Engineer: How does an antibody grip a surface where acidic side chains and lysines crowd around greasy methionines? The target is the sulfhydryl light chain of oysters (Ostreidae).

Target sequence: MCEITDSQREDIKSAFNLFDKDNSGFIDAAELKTVLQTLKQNPTDKDVEDMIAELDKNGNKKIEYDEFEKFMADKFKSPDEAEEEMRNAFKIFDKDGSGKIDAKELRHAMKSLGETMTDGEVDEMIKAADQDSDGKVDYSEFVKIMMK

Starting antibody Fv: VH: EVQLQQSGPELVQPGASVKISCKTSGYTFKFGYFHWVKQSHGKSLEWIGGIFLRNLLTSYKQSFKDKATLTVDKSSSTAYMELNSLTSEDSAVYYCATGLLDYWGQGTLVTVSA VL: DILLTQSPAILSVSPGERVSFSCRASQSINDHLHWFQQRINGSPRLLIEYASKLVSGIPSRFSGSGSGTDFTLTINSVESEDIADYYCQQGRSNPLTFGSGTKLEIK

Predicted starting complex, target first:
Amino acid sequence: MCEITDSQREDIKSAFNLFDKDNSGFIDAAELKTVLQTLKQNPTDKDVEDMIAELDKNGNKKIEYDEFEKFMADKFKSPDEAEEEMRNAFKIFDKDGSGKIDAKELRHAMKSLGETMTDGEVDEMIKAADQDSDGKVDYSEFVKIMMK
Amino acid sequence: EVQLQQSGPELVQPGASVKISCKTSGYTFKFGYFHWVKQSHGKSLEWIGGIFLRNLLTSYKQSFKDKATLTVDKSSSTAYMELNSLTSEDSAVYYCATGLLDYWGQGTLVTVSA
Amino acid sequence: DILLTQSPAILSVSPGERVSFSCRASQSINDHLHWFQQRINGSPRLLIEYASKLVSGIPSRFSGSGSGTDFTLTINSVESEDIADYYCQQGRSNPLTFGSGTKLEIK
């Protein structure tokens, strides 16, 4: 579903390869801003720092192509595709198929999606979701609130 | 209630640039998309591009790739679109919209004099 | 890019009549077809999401159907406030695309 096209992959690879001169499959994290600018992105230096933290998981100042491609694939997702992906992550906890999960399970699913929101921010979003009398949250509605 | 308030109309000369703002209220400006849409007089809607607030990546329709630049300022909950090298073909109403296209700004009229 | 073809360009009907709007996609978009209304001098307004789901606050006289490539928006009893342009929009893949629109007129 969230597959990128061959043309999109070639654009990403071409931009990455400008800075992967030894064809190692890695670039220096310091090059990330310039690679992104080649792909028509306009990040701030702070944004680049945050992106490096996500992409350089082992802290060695190198960015692997496969991780970069995955990160850039979000650029090509439609809003409907992104909504569906999040809904599917919550669906793992919906064992009875009701379309609802409890608030604890919702927080766990948020963490597995890599969300950095505070517990207070999540609580505010849960309050906006239509919660039924048994303490369960309609996760399709919650996803719509997240996608706003 | 989610509300999107766009900056006012622009009358500009060919070759100039314009930057349109879209200020949000009632919306958590952390996760989701913002879109910009063009509508020339008497014509259909044309998606320009969007920005995914989670990772700040932008996507553009190919024809707007060199025309438009999308940015956000999270501290003021404001999205921006800059249009460069304006020609008469850029005269249109421009809308911002939330990620599922369910809330729209009031539109910003850009008129390029020629 | 996914092309959306709307037909006809203009629908002219009397108040109370049933009217249907057609939208055809150049390739399958499953149910990722959304319908918008735009009144004169107004912003687009989402009516139907995912082919058939009526958006909260939209009158029940509006309905949508279809999947794959052929989609229909229906107003079962047209009212004067329904005078507007109607657009379909696909969300299946970027770039997001809109149909050319159908103008609804009241005789």

Analyst: It has to cover nonpolar patches while accommodating nearby charges. Every structure and binding verdict here is computed, not measured. Antibody residues are marked heavy or light, and numbering runs sequentially along each chain.

Engineer: Does heavy G32M+L57E make this a better binder?

Analyst: No, a far worse one, by prediction. Heavy Leu57 originally rests against target Gln41, Phe71, Met72 and Lys75, while heavy Gly32 grazes the target's C-terminus. The mutant cannot be placed reliably, so its contacts offer no explanation.

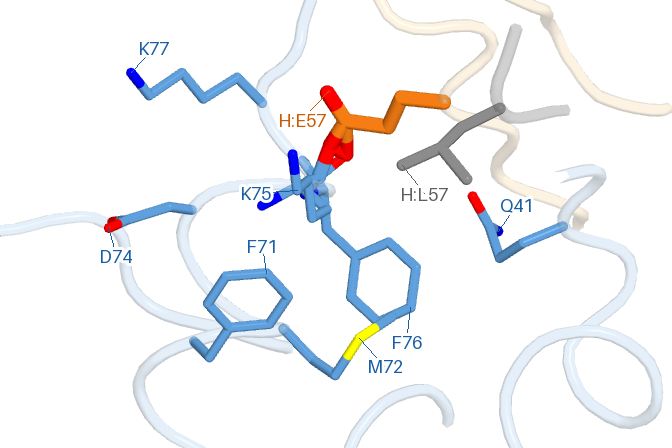
Heavy L57E near target Phe71, Met72 and Lys75, with the old side chain gray, the new orange and target residues blue. In every panel, a dashed line is a polar contact in that particular model; the description keeps to bonds found in a majority of the models.

Engineer: Is complex formation favoured by heavy Y27W + light H32Y?

Analyst: Disfavoured, in the model. Heavy Trp27 still touches target Lys148, and light Tyr32 target Asp80, but both positions lose their hydrogen bonds to those partners. Packing alone may not compensate.

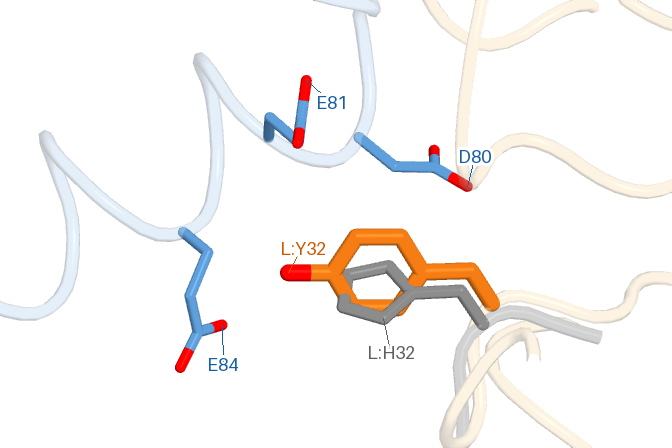
Light H32Y beside target Asp80, Glu81 and Glu84.

Engineer: Your verdict on light S93A: help, hindrance or neither?

Analyst: Neither, as predicted binding goes. Serine and alanine both only brush target Ser78, so the hydroxyl probably contributes little.

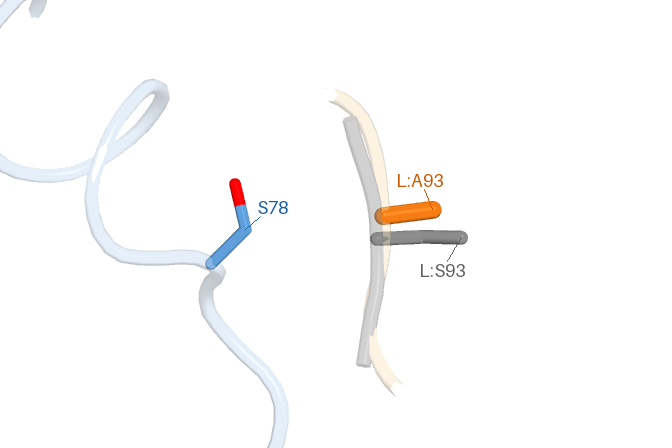
Light S93A beside target Ser78.

Engineer: Does heavy F52Y + light L96I improve the binder?

Analyst: No, it is predicted to be about the same. Either ring at heavy 52 lies against target Asp74, while light Ile96 has less contact with target Pro79 than leucine does.

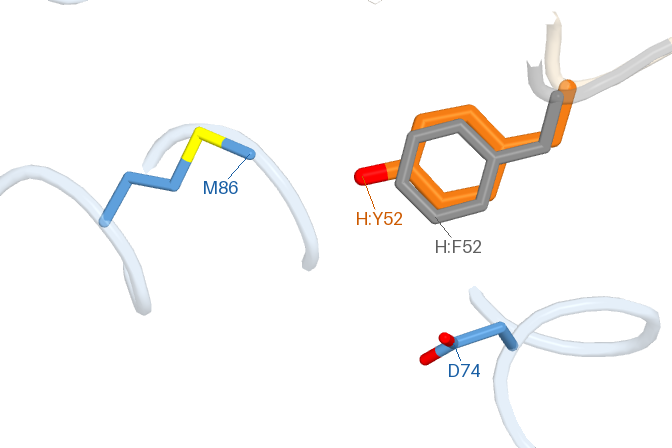
Heavy F52Y with target Asp74 and Met86.

Engineer: Is the complex favoured or disfavoured by heavy F52R + light H32K?

Analyst: Favoured, by prediction, and this mutant becomes the parent sequence. Heavy Arg52 adds a salt bridge to target Asp74, which phenylalanine merely touches. Light Lys32 trades histidine's hydrogen bond to target Asp80 for a salt bridge to target Glu84. Positive charges plausibly suit these acidic patches, though neither edit is isolated.

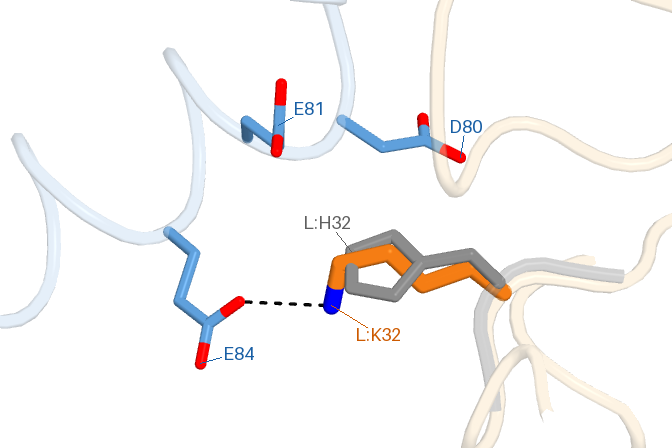
Light H32K among target Asp80, Glu81 and Glu84.

Engineer: Is heavy L57T+S59Q a help or a hindrance?

Analyst: A large predicted hindrance. Of leucine's partners, heavy Thr57 keeps only target Lys75, now also hydrogen-bonding to its backbone. Heavy Gln59, like serine, hardly reaches the target. Lost nonpolar packing is a likely cost.

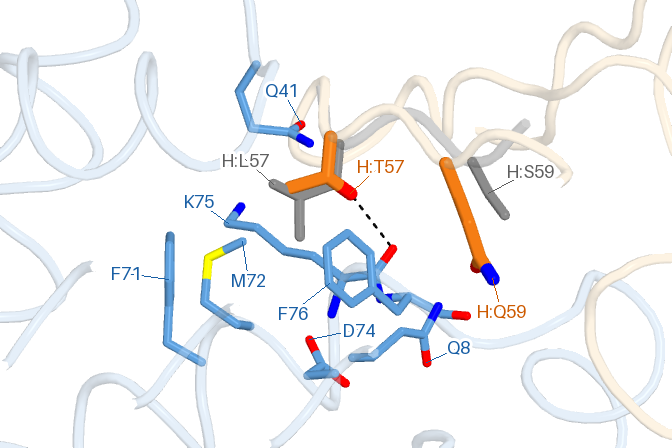
Heavy L57T+S59Q near target Gln41, Phe71, Met72 and Lys75.

Engineer: Does heavy Y27D+Y33L make a better binder?

Analyst: No, a much worse one in the model. Heavy Asp27 gives up tyrosine's hold on target Lys148, and heavy Leu33 keeps target Pro79 but loses target Met147. Together they appear to loosen the grip on the target's C-terminus.

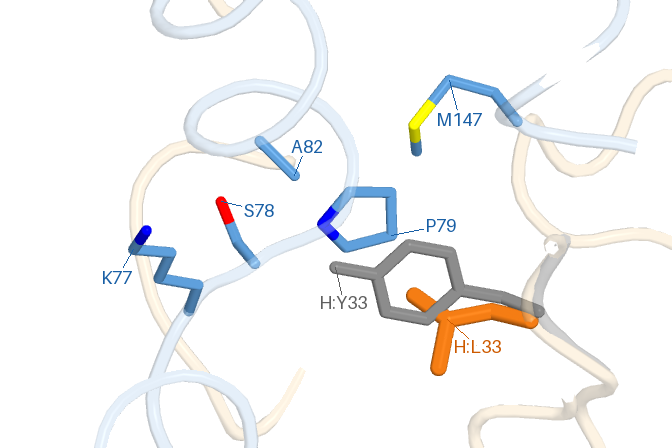
Heavy Y33L with target Pro79 and Met147.

Engineer: Is association favoured by heavy G99D + light G91Y?

Analyst: It is predicted to be disfavoured. Heavy Asp99 meets target Met147, which glycine only skims. Light Tyr91 loses a backbone hydrogen bond to target Ser78 and leans on target Asp80, whose hydrogen bonds to light His34 and Tyr50 vanish. Added bulk may disturb that polar network.

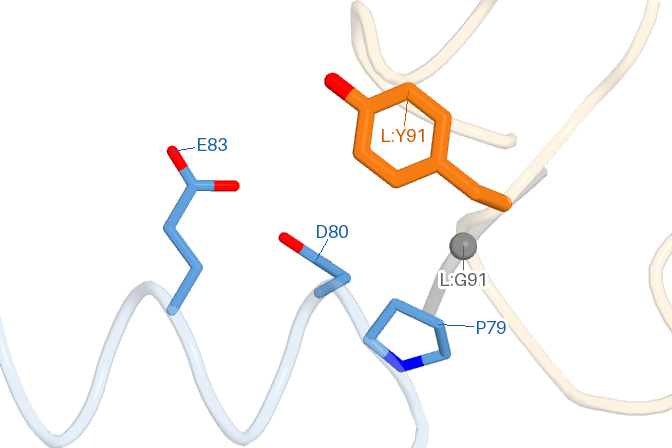
Light G91Y near target Pro79, Asp80 and Glu83.

Engineer: Does light S93N help or hinder?

Analyst: Neither, really, in the prediction. Asparagine scarcely reaches target Ser78, just like serine and alanine.

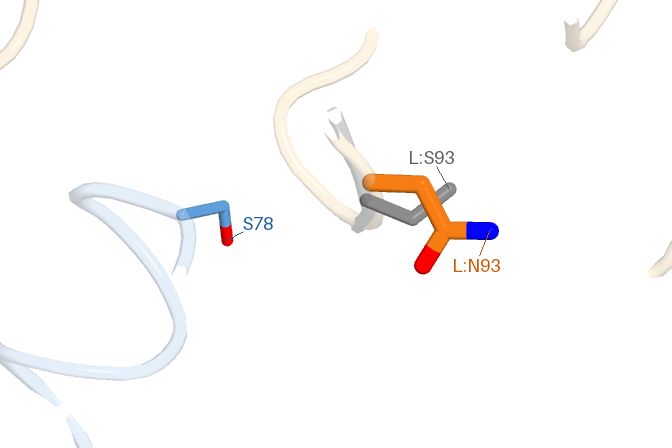
Light S93N beside target Ser78.

Engineer: Is the binder better with heavy Y33W+N55Q?

Analyst: No, computed binding is similar. Heavy Trp33 preserves tyrosine's contacts with target Pro79 and Met147. Heavy Gln55 loses asparagine's contact with target Phe71 and hydrogen bond to target Asp74. Gains elsewhere, including heavy Leu57 reaching target Met51, may compensate.

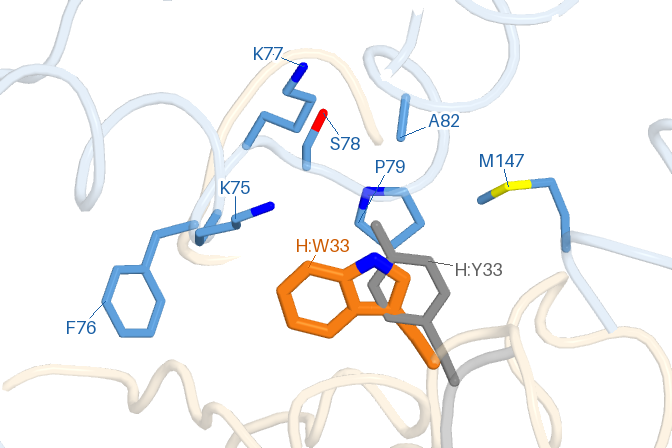
Heavy Y33W near target Pro79, Ala82 and Met147.

Engineer: Does heavy F31Y+G99R favour or disfavour the complex?

Analyst: It strongly disfavours the modelled complex. Heavy Phe31 nestles among target Met117, Glu121, Met125 and Met146; tyrosine retains only the first. Heavy Arg99, unlike glycine, presses on target Pro79 and Met147, while heavy Tyr33 loses both. The hydroxyl may fit poorly among methionines, and arginine may displace its neighbour.

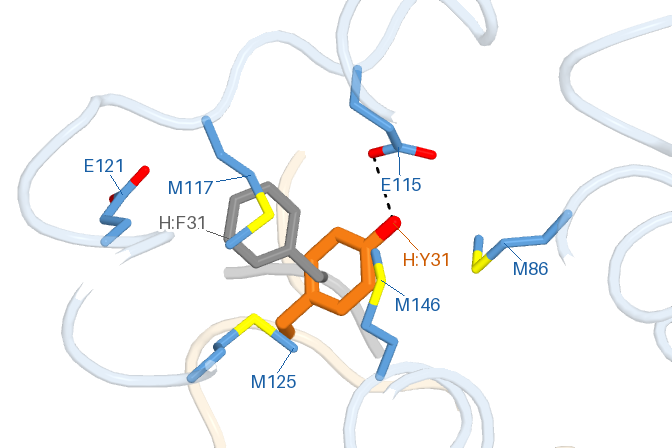
Heavy F31Y with target Met117, Met125 and Met146.

Engineer: What is your verdict on heavy L57E+T58N?

Analyst: A major hindrance to predicted binding. Heavy Glu57 hydrogen-bonds to the backbone of target Phe76 but abandons target Gln41, Phe71 and Met72. Heavy Asn58, like threonine, bonds to target Lys40 and Gln41. That points towards a carboxylate being a poor substitute for leucine.

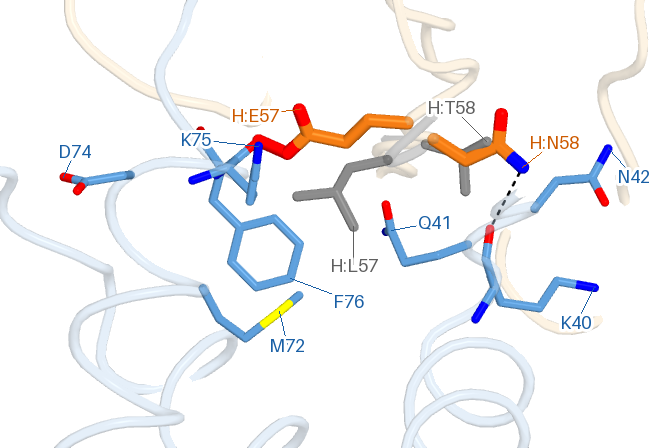
Heavy L57E+T58N near target Lys40, Gln41, Lys75 and Phe76.

Engineer: Does heavy L56V+T58A make a better binder?

Analyst: Yes, by prediction, and both edits join the parent sequence. Heavy Val56 keeps leucine's contact with target Asp47. Heavy Ala58 sheds threonine's hydrogen bonds except the one from its backbone to target Gln41, and light Leu96 regains target Pro79. These contacts don't clearly explain the gain.

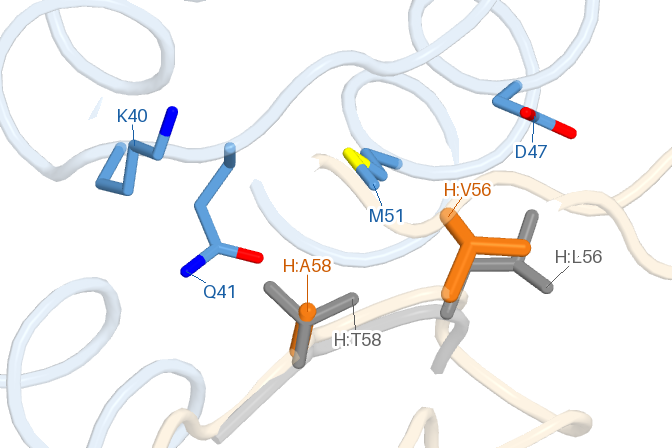
Heavy L56V+T58A with target Lys40, Gln41 and Asp47.

Engineer: Is complex formation favoured by heavy F34M?

Analyst: Favoured, in the model, so it enters the parent sequence. Neither residue steadily touches the target, but neighbouring heavy Tyr33 gains a backbone hydrogen bond to target Lys148 as heavy Tyr27 loses its bond there. The effect is presumably indirect, perhaps through loop shape.

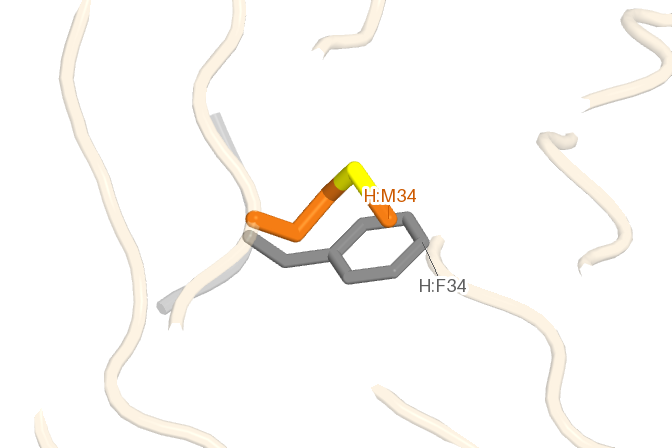
Heavy F34M, with no target residue close enough to draw.

Engineer: Heavy L57R: help, hindrance or neither?

Analyst: A large hindrance to expected binding. Arginine keeps target Phe71 and Lys75 and forms a salt bridge with target Glu54, but loses target Gln41 and Met72. Heavy Asn55 and Val56 lose contacts too. A new charge pair apparently cannot replace leucine's fit.

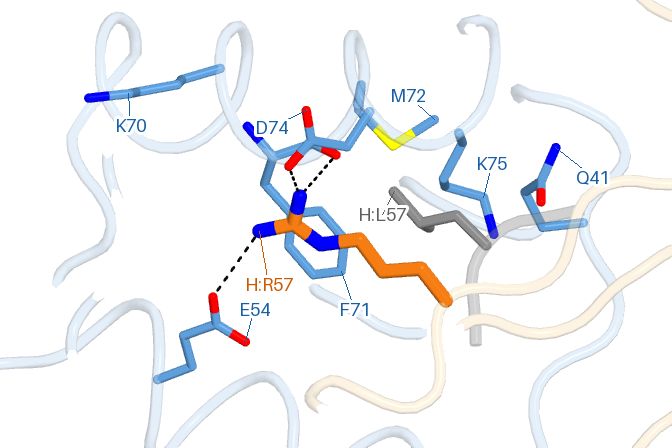
Heavy L57R near target Glu54, Phe71, Met72 and Lys75.

Engineer: Does light K32G improve the binder?

Analyst: No, predicted binding hardly changes. Glycine loses the salt bridge to target Glu84 and most contact with target Asp80, which gains a backbone hydrogen bond to light Gly91. The lysine seems dispensable, though the parent sequence keeps it.

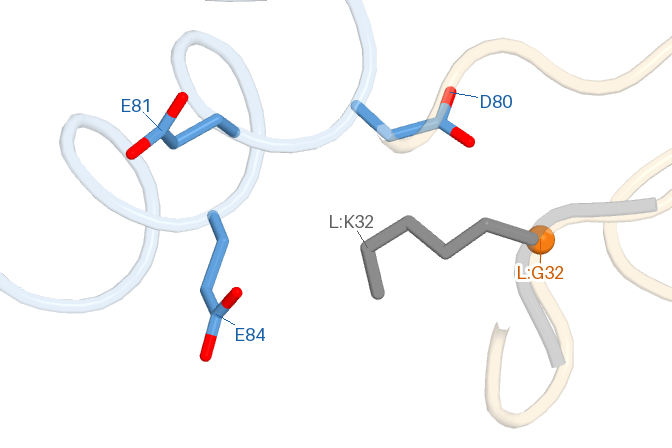
Light K32G beside target Asp80, Glu81 and Glu84.

Engineer: Is the complex favoured or disfavoured by heavy H35G?

Analyst: Disfavoured, by prediction. Histidine rests against target Pro79, whereas glycine makes no lasting contact. Heavy Leu100 picks up that proline, apparently without making up the loss.

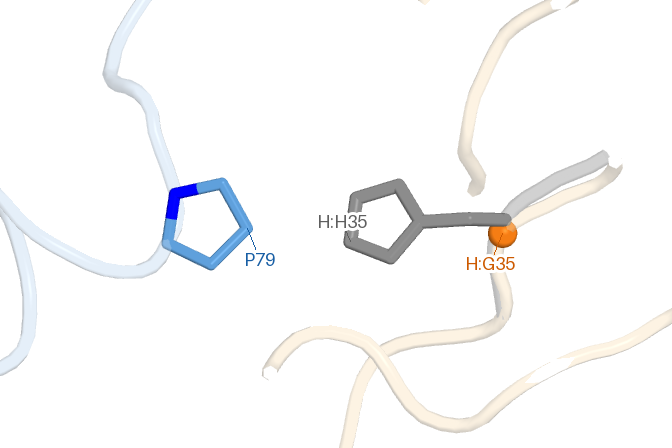
Heavy H35G beside target Pro79.

Engineer: Which design comes out best?

Analyst: The one carrying heavy F34M+F52R+L56V+T58A and light H32K. It is predicted to bind far better than the start, with a confidently modelled interface.

Final sequence: VH: EVQLQQSGPELVQPGASVKISCKTSGYTFKFGYMHWVKQSHGKSLEWIGGIRLRNVLASYKQSFKDKATLTVDKSSSTAYMELNSLTSEDSAVYYCATGLLDYWGQGTLVTVSA VL: DILLTQSPAILSVSPGERVSFSCRASQSINDKLHWFQQRINGSPRLLIEYASKLVSGIPSRFSGSGSGTDFTLTINSVESEDIADYYCQQGRSNPLTFGSGTKLEIK

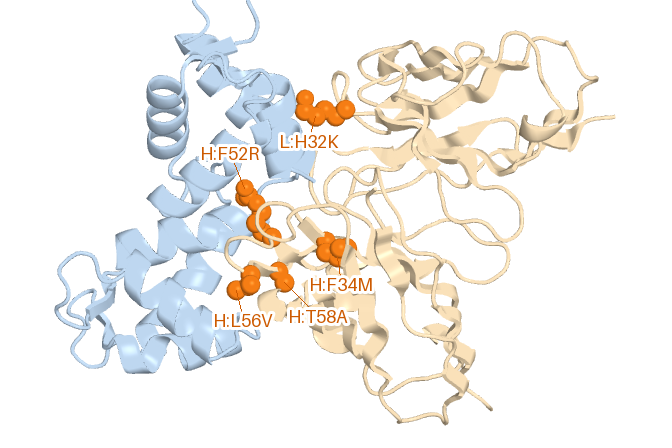
The final complex, with the target pale blue, the binder pale orange and side chains that differ from the start as orange spheres.

Engineer: What does this target want from a binder?

Analyst: The predictions favour well-fitted nonpolar contacts with polar partners around them. The clearest is leucine at heavy 57, against target Phe71 and Met72: every mutant with a polar or charged replacement fares far worse, though only arginine appears alone. They also favour heavy His35 against target Pro79 and, judging from paired edits, heavy Phe31 among the target's methionines, an aromatic ring at heavy 33 over target Pro79 and Met147, and heavy Tyr27 beside target Lys148.

At the acidic patches, they favour heavy Arg52 near target Asp74, with the caveat that it arrives alongside light Lys32, and keeping light His34 and Tyr50 bonded to target Asp80. Methionine is preferred to phenylalanine at heavy 34, and the smaller valine and alanine jointly suit heavy 56 and 58. Light 93 tolerates alanine or asparagine. Enlarging the glycines at heavy 99 and light 91 looks risky, again from paired edits, as does buying a salt bridge at the expense of nonpolar packing.